The target is an archaeal acyl carrier protein: MTLDEEFKKQTVQLIEQTLELYKSAGVSPRIGEVWDVKNIGDFLCGFFVGEMVGSALSAFQVYHHREPTADEHMEIVNLVENYSKLIQEFFAKFN

The starting binder is a nanobody, numbered sequentially along its chain: QVQLQESGGGLVQAGGSLRLSCAASGTISDIFAMGWYRQAPGKERELVASIFEGGLTDYADSVKGRFTISRDNAKNTVYLQMNSLKPEDTAVYYCAVIEDYDDYYNGEYDYWGQGTQVTVSS

Modelled complex:
């Protein structure tokens, strides 16, 4: 099965709107205090990606009232990964 | 296949404004992003502005605050409003369409228009 077109559009909008929110509002300095990591930019990339995939998976259950298939799960991950360059460029600023 | 038609270029004095348009036509599948690139004589082509499927915009540092990209999804048309133009903005401006969500795996050529000349005199 493949993702519904409207669900894909809403997921893309969520990703882009959330990235724009981070650009405008910034990131809490407490994240670096709580999480002792070698590269804060790489950590924040993973944090953002996890947030987007988790949010999209939760939205899938609300939208469809079922679990996604393995293929649908991978499509959700791919939607987020399409923004990998933009995400990495933005969070590299925190290194 | 996608065909791109640019318009709106020309000669303008420094401090002036121009509005570029790019209409996409043909067999249009999913479009990840549309954007404007430019190439000055003897220089490499550079990205100027992009607008993504969900409306996110991104700009080269040299044009931030002066240029605005926008899109009319109903017409598959992208616009570049160029304000406070400088002689350094002189270039051929190309419209481009990126269909693949993952540029690394694509390996394919992006679709490009033929270009429109923008000349900014001092």
């Amino acid at each position: 099965m493949t993702l519904d077109e409207e669900f894909k559009k809403q997921t893309v909008q969520l990703i882009e709107q959330t990235l724009e929110l981070y650009k405008s509002a910034g990131v809490s300095p407490r994240i670096g205090e709580v999480w002792d990591v070698k590269n804060i930019g790489d950590f924040l990339c993973g944090f953002f990606v996890g947030e987007m995939v988790g949010s999209a998976l939760s939205a899938f259950q609300v939208y469809h009232h079922r679990e996604p298939t393995a293929d649908e799960h991978m499509e959700i991950v791919n939607l987020v990964e399409n923004y990998s360059k933009l995400i990495q460029e933005f969070f590299a600023k925190f290194n | 296949q996608v065909q791109l038609q640019e318009s709106g270029g020309g000669l303008v004095q420094a401090g002036g404004s121009l509005r570029l348009s790019c209409a996409a036509s043909g067999t249009i599948s999913d479009i990840f992003a549309m954007g404007w690139y430019r190439q000055a004589p003897g220089k490499e082509r550079e990205l100027v502005a992009s607008i993504f499927e969900g409306g996110l915009t991104d700009y080269a540092d040299s044009v931030k605050g002066r240029f605005t990209i926008s899109r009319d999804n109903a017409k598959n048309t992208v616009y570049l409003q160029m304000n406070s133009l400088k002689p350094e903005d002189t270039a051929v401006y190309y419209c481009a369409v990126i269909e693949d969500y993952d540029d690394y795996y694509n390996g394919e050529y992006d679709y490009w228009g033929q270009g429109t000349q923008v000349t900014v005199s001092s």

All structures and binding effects here are computed predictions, with nothing measured.

The first mutant makes three edits in the binder's CDR2 loop: F52->Y, G55->K and L56->S. The starting design has no reliable pose, so the old residues' contacts are unknown. Is this a gain, a loss or neutral for binding? A predicted loss. The mutant cannot be placed reliably either, which leaves no structural explanation, and the starting design remains the running best.

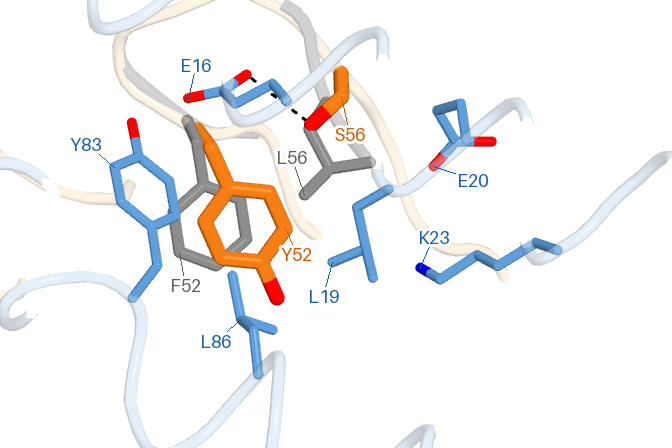
L56->S and F52->Y near target E16, E20, K23 and L86, with old side chains in gray, new ones in orange and target residues in blue. These views use one predicted model apiece and draw its polar contacts as dashes; the discussion ignores those that don't recur across predictions.

Will the target be bound less tightly after G54->A in CDR2 plus I98->L and Y101->W in CDR3, again with no known contacts beforehand? No, the prediction is tighter binding, and this becomes the running best.

A credible pose now appears. Binder A54 rests against target Q13 and E16, and its backbone hydrogen bonds to E16. Binder W101 packs against target N82 and hydrogen bonds to it, while L98 makes no lasting contact. Alanine may steady the loop and tryptophan offers a broader ring, but the credit cannot be divided among the three edits.

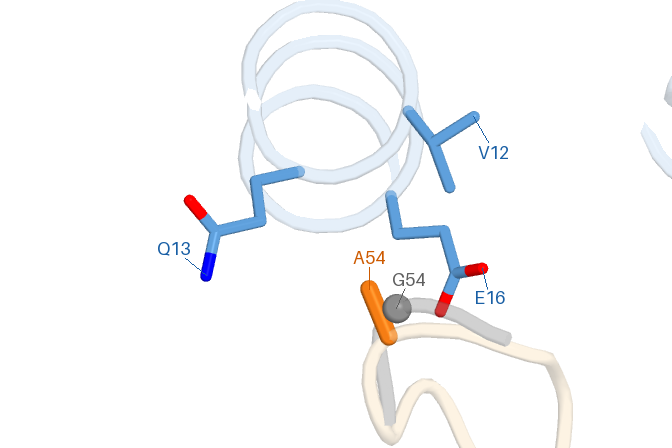
G54->A beside target V12, Q13 and E16.

Binder D103, in CDR3, has no consistent partner on the target. Would D103->S be worth keeping? Not especially, since predicted binding barely changes. Serine finds no partner either, which suggests the charge here matters little. The edit is set aside.

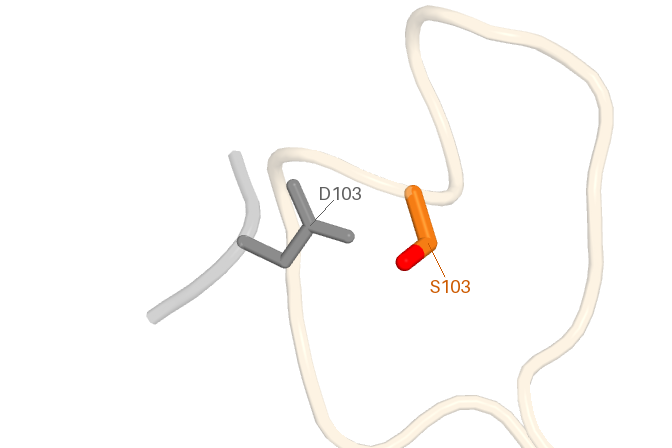
D103->S, with the old binder overlaid on the new pose and no target residue near enough to draw.

Binder F52 leans on target L86, while E108 in CDR3 has no regular contact. Is it true that F52->L with E108->A would favor binding? False: the pair is predicted to disfavor it strongly, and is dropped. The pose becomes uncertain. Leucine may be a poor substitute for the flat ring, though an indirect effect of E108->A is also possible.

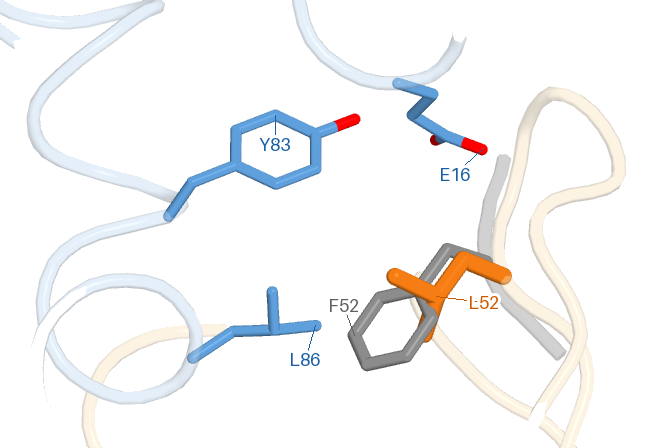
F52->L near target E16, Y83 and L86.

The next mutant pairs F52->L, at the contact with target L86, with L56->F. Binder L56 touches target E16, E20 and L86, and its backbone hydrogen bonds to E16. Does the pair leave binding unchanged? No, predicted binding goes down, and neither edit stays. No dependable pose emerges. Both positions remain hydrophobic, so shape probably matters at one or both.

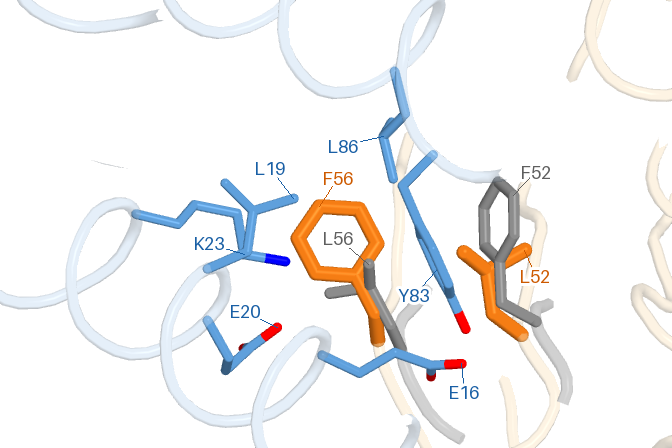
L56->F and F52->L among target E16, L19, E20, K23, Y83 and L86.

F52->N alone replaces the ring against target L86 with a small polar amide. Gain, loss or neutral? A large predicted loss. The binder no longer has a well-defined placement, and this time one edit is responsible. Asparagine likely cannot supply the nonpolar surface that the target's leucine needs.

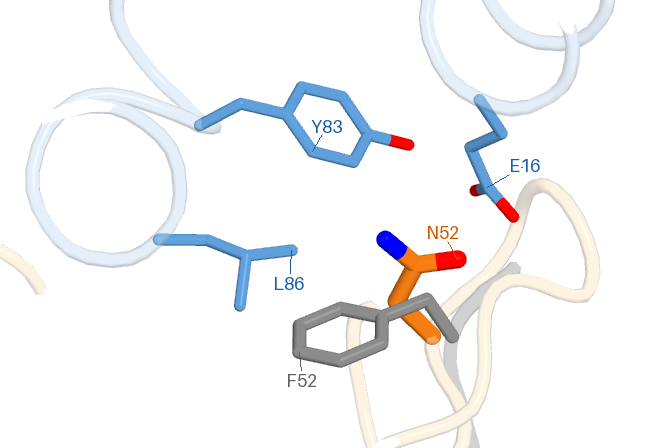
F52->N overlaid on the earlier design's pose, near target E16, Y83 and L86.

Binder D58, in CDR2, forms a salt bridge with target K23, sits near the like charge of target E89, and joins F52 in touching target L86. Will the target be held less tightly after F52->Y and D58->G? Yes, far less tightly in the prediction, and the pose is unresolved. Glycine removes the side chain and loosens the backbone, a plausible cost, but this mutant cannot separate that from tyrosine's added hydroxyl.

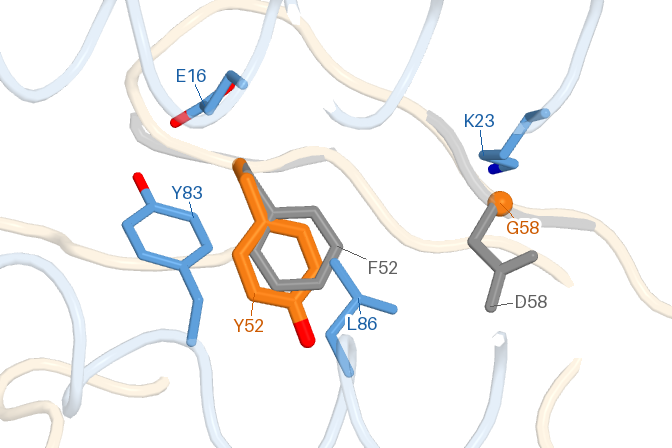
F52->Y and D58->G overlaid on the earlier design's pose, with target E16, K23, Y83 and L86.

Binder A54 nestles against target Q13 and E16, and the backbone of binder T57 hydrogen bonds to target K23. Would A54->L with T57->A be worth adopting? No, computed binding declines sharply, with no trustworthy pose. Leucine may be too bulky where a methyl group fits, or losing the branched threonine may alter the backbone's shape.

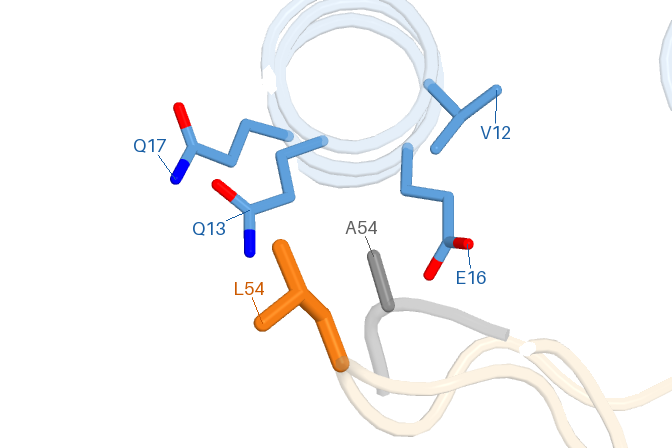
A54->L beside target V12, Q13, E16 and Q17.

Now take F52->L, G55->R and T57->D together. The old ring touches target L86, while the backbones of G55 and T57 hydrogen bond to target E16 and K23, respectively. True or false: would this favor binding? False; it is expected to weaken binding greatly, so the running best stands. Arginine near a glutamate and aspartate near a lysine sound attractive, but no convincing pose forms. The existing bonds use the binder's backbone, so new charges need not point toward those partners, and F52->L may add its own cost.

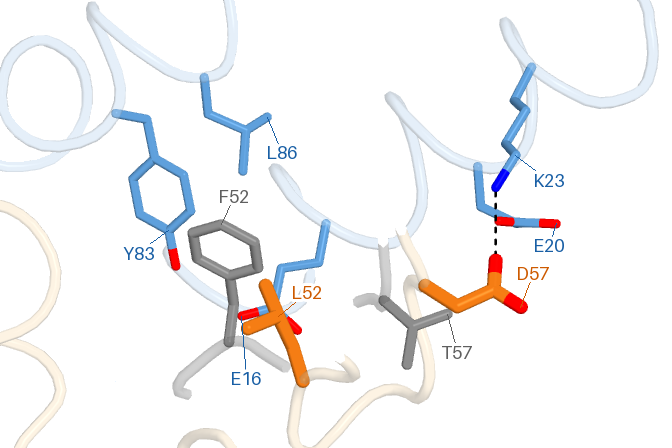
F52->L and T57->D with target E16, E20, K23, Y83 and L86.

Binder F32, in CDR1, lies against target N82 and Y83. Does F32->R leave binding unchanged? No, predicted binding goes up by a lot, and this mutant becomes the running best.

The arginine itself makes no stable contact with the target. Instead, binder L56 and W101 both gain packing against target Y83, and binder Y105 gains a hydrogen bond to the backbone of target E81. One reading is that the phenylalanine occupies space its neighbors can use better.

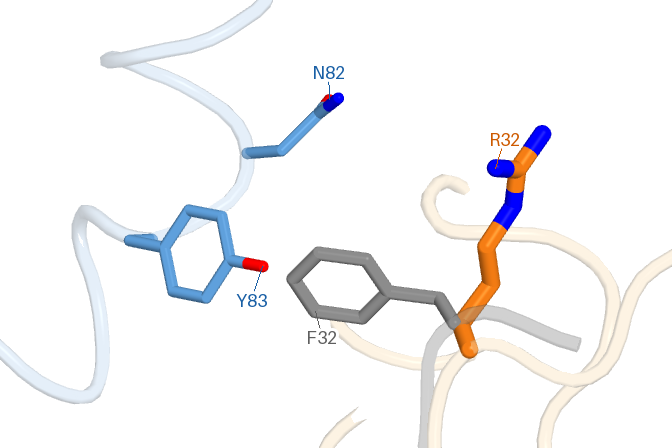
F32->R near target N82 and Y83.

Binder W101 now covers target N82 and Y83. Is W101->T a gain, a loss or neutral? A large computed loss, so tryptophan stays. Threonine keeps no hold on the target. Although binder F52 picks up target Y83, binder Y104 loses its packing against target K85, and binder Y105 loses its hydrogen bonds to the target backbone at E81 and N82. The big ring seems both to pack and to position the rest of CDR3.

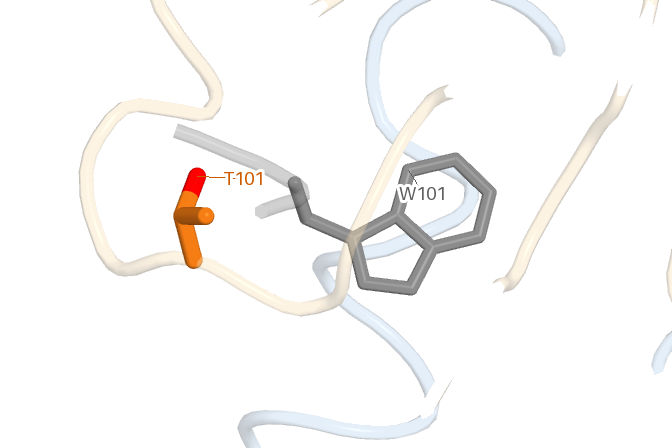
W101->T, with the old binder overlaid on the new pose and no target residue within drawing range.

Binder F52 meets target L86, W101 meets target N82 and Y83, and L56 spans target E16, L19, E20, K23 and Y83. Will binding be looser after the conservative edits F52->Y, L56->M and W101->Y? Yes, it is predicted to be much looser.

Y52 still touches target L86, but M56 gives up target K23 and Y83, and Y101 keeps only target N82. Binder D58 and Y104 also lose their packing. The weaker grip around target Y83 is a likely contributor, though no single edit is isolated.

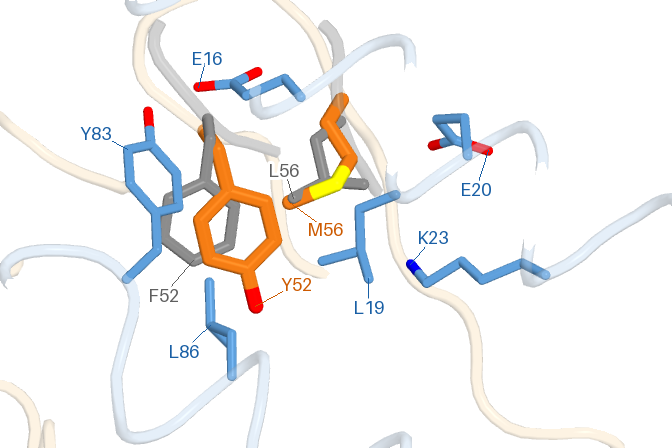
L56->M and F52->Y among target E16, L19, E20, K23, Y83 and L86.

Binder E53, in CDR2, sits against target V12. Would E53->H be worth keeping alongside W101->H, which shrinks the ring over target N82 and Y83? No, modelled binding falls steeply, and the placement becomes unreliable. This fits a need for a large side chain at binder position 101, although E53->H could also contribute.

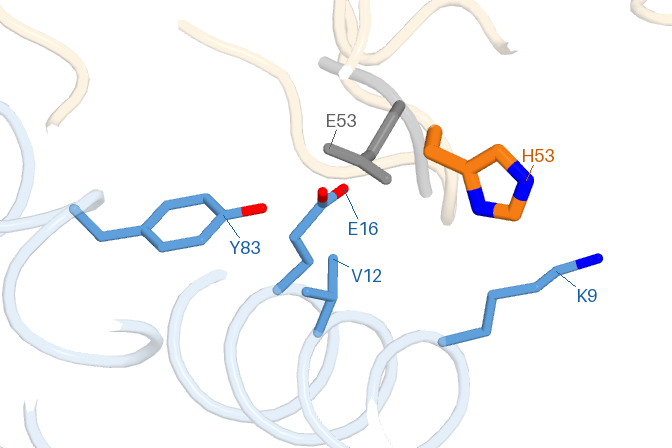
E53->H near target K9, V12, E16 and Y83.

E53->I changes the same contact with target V12, and G107->S changes a CDR3 residue that only grazes target K85. Is it true that these would favor binding? False; the prediction is much weaker binding, without a clear pose. Isoleucine looks like a natural partner for valine, but its branching may fit badly, or CDR3 may need glycine's flexibility.

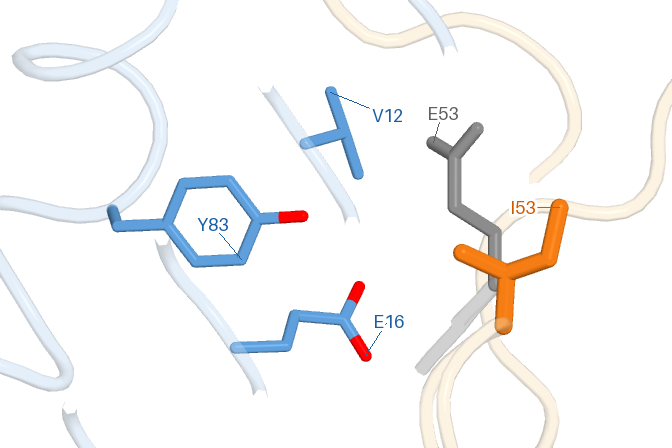
E53->I near target V12, E16 and Y83.

D58->N neutralizes the binder residue that pairs with target K23 and touches L86, while G107->A adds a methyl group near target K85. Is binding unchanged? No, it drops substantially in the prediction, and the running best holds. N58 only brushes target K23 and L86, A107 remains a marginal contact, and binder L56 slips off target Y83. Either the lost charge or a stiffer CDR3 could be responsible.

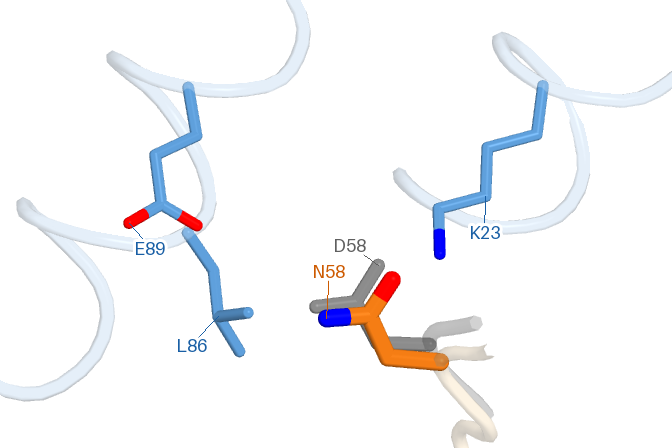
D58->N with target K23, L86 and E89.

F52->Y now comes alone, adding a hydroxyl to the ring against target L86. Gain, loss or neutral? About neutral for predicted binding, so phenylalanine stays. Y52 touches target Y83 as well as L86, while binder L56 loses its Y83 contact and binder Y105 loses a hydrogen bond to the backbone of target N82. Either ring appears acceptable, which hints that the earlier losses involving F52->Y owe more to its companion edits.

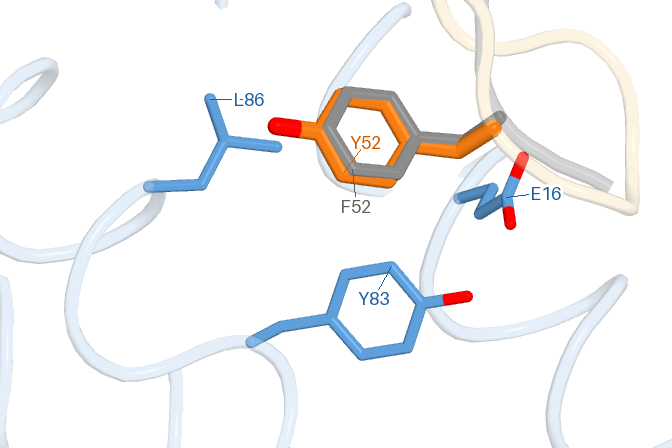
F52->Y beside target E16, Y83 and L86.

In CDR3, Y104 packs against target K85, and Y105 touches target N82, hydrogen bonding to it and to the backbone of E81 and N82. Will the target be bound less tightly after Y104->F and Y105->G, plus D58->G at the salt bridge to target K23? Yes, predicted binding is far weaker, and no firm pose remains. Two new glycines remove packing surface and probably make both loops floppier, though the individual costs are unknown.

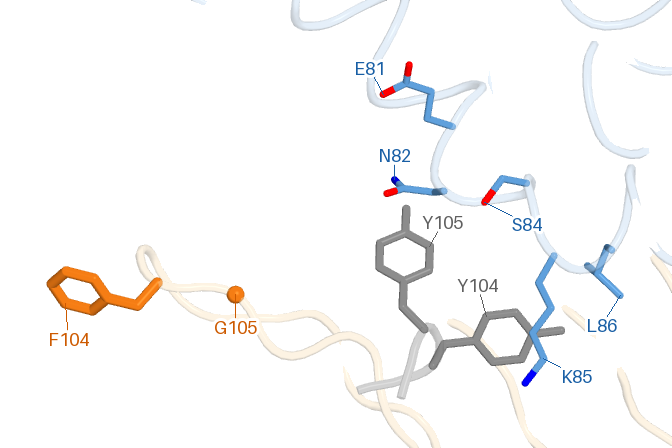
Y105->G and Y104->F overlaid on the earlier design's pose, with target E81, N82, S84, K85 and L86.

D103->S edits a residue with no regular contact, and Y105->L replaces the tyrosine bonded to target E81 and N82. Would this pair be worth keeping? Yes, predicted binding improves, and the mutant becomes the running best.

L105 lies against target K85, and the backbone of binder Y104 gains a hydrogen bond to the same lysine. Meanwhile, binder D58 loses its salt bridge to target K23. Leucine may suit the lysine's long hydrocarbon stem well enough to offset the lost polar contacts. D103->S alone is neutral in an earlier background, which points toward Y105->L, but the two could act together.

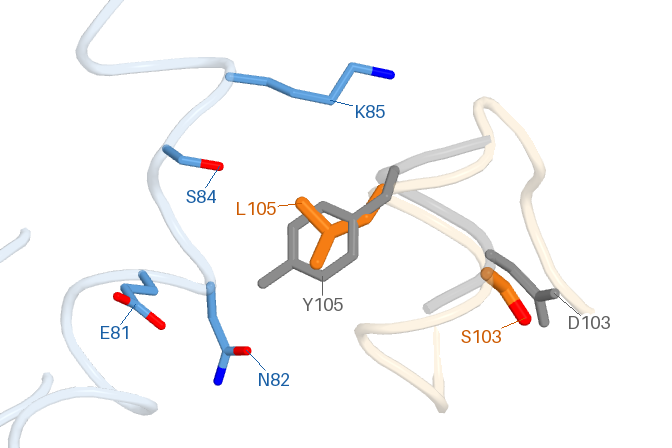
Y105->L and D103->S near target E81, N82, S84 and K85.

That mutant is the best design overall, with a confidently modelled interface and far better predicted binding than the start. It carries F32->R, G54->A, I98->L, Y101->W, D103->S and Y105->L: QVQLQESGGGLVQAGGSLRLSCAASGTISDIRAMGWYRQAPGKERELVASIFEAGLTDYADSVKGRFTISRDNAKNTVYLQMNSLKPEDTAVYYCAVLEDWDSYLNGEYDYWGQGTQVTVSS

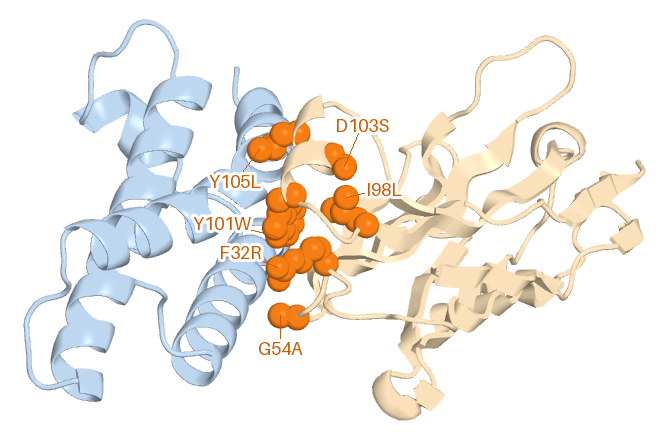
The whole final complex, with the target in pale blue, the binder in pale orange and side chains that differ from the start as orange spheres.

The predictions favor a binder that lays CDR2 along the target's helical surface from V12 to K23. The backbone of binder residues 53 to 56 hydrogen bonds to target E16, and that of T57 to target K23. The favored loop has small residues at 54 and 55, E53 against target V12, and a leucine at 56 reaching from target L19 across to Y83. Binder position 52 does best with phenylalanine or tyrosine against target L86.

In CDR3, the predictions favor tryptophan at 101 over target N82 and Y83, with Y104 and L105 around target K85. At binder position 32, arginine is preferred to phenylalanine, apparently because it lets other residues reach target Y83.

The clearest things to avoid are small polar side chains at binder positions 52 and 101. Bulk at 54 or 55 and replacements of E53, L56, T57, D58 or G107 also accompany predicted losses, though always with other edits. Keeping D58 is therefore the cautious choice, even though the final design does without its salt bridge and leaves it near the like charge of target E89. Overall, the predictions seem to reward close packing and a well-placed backbone more than any one side-chain charge pair.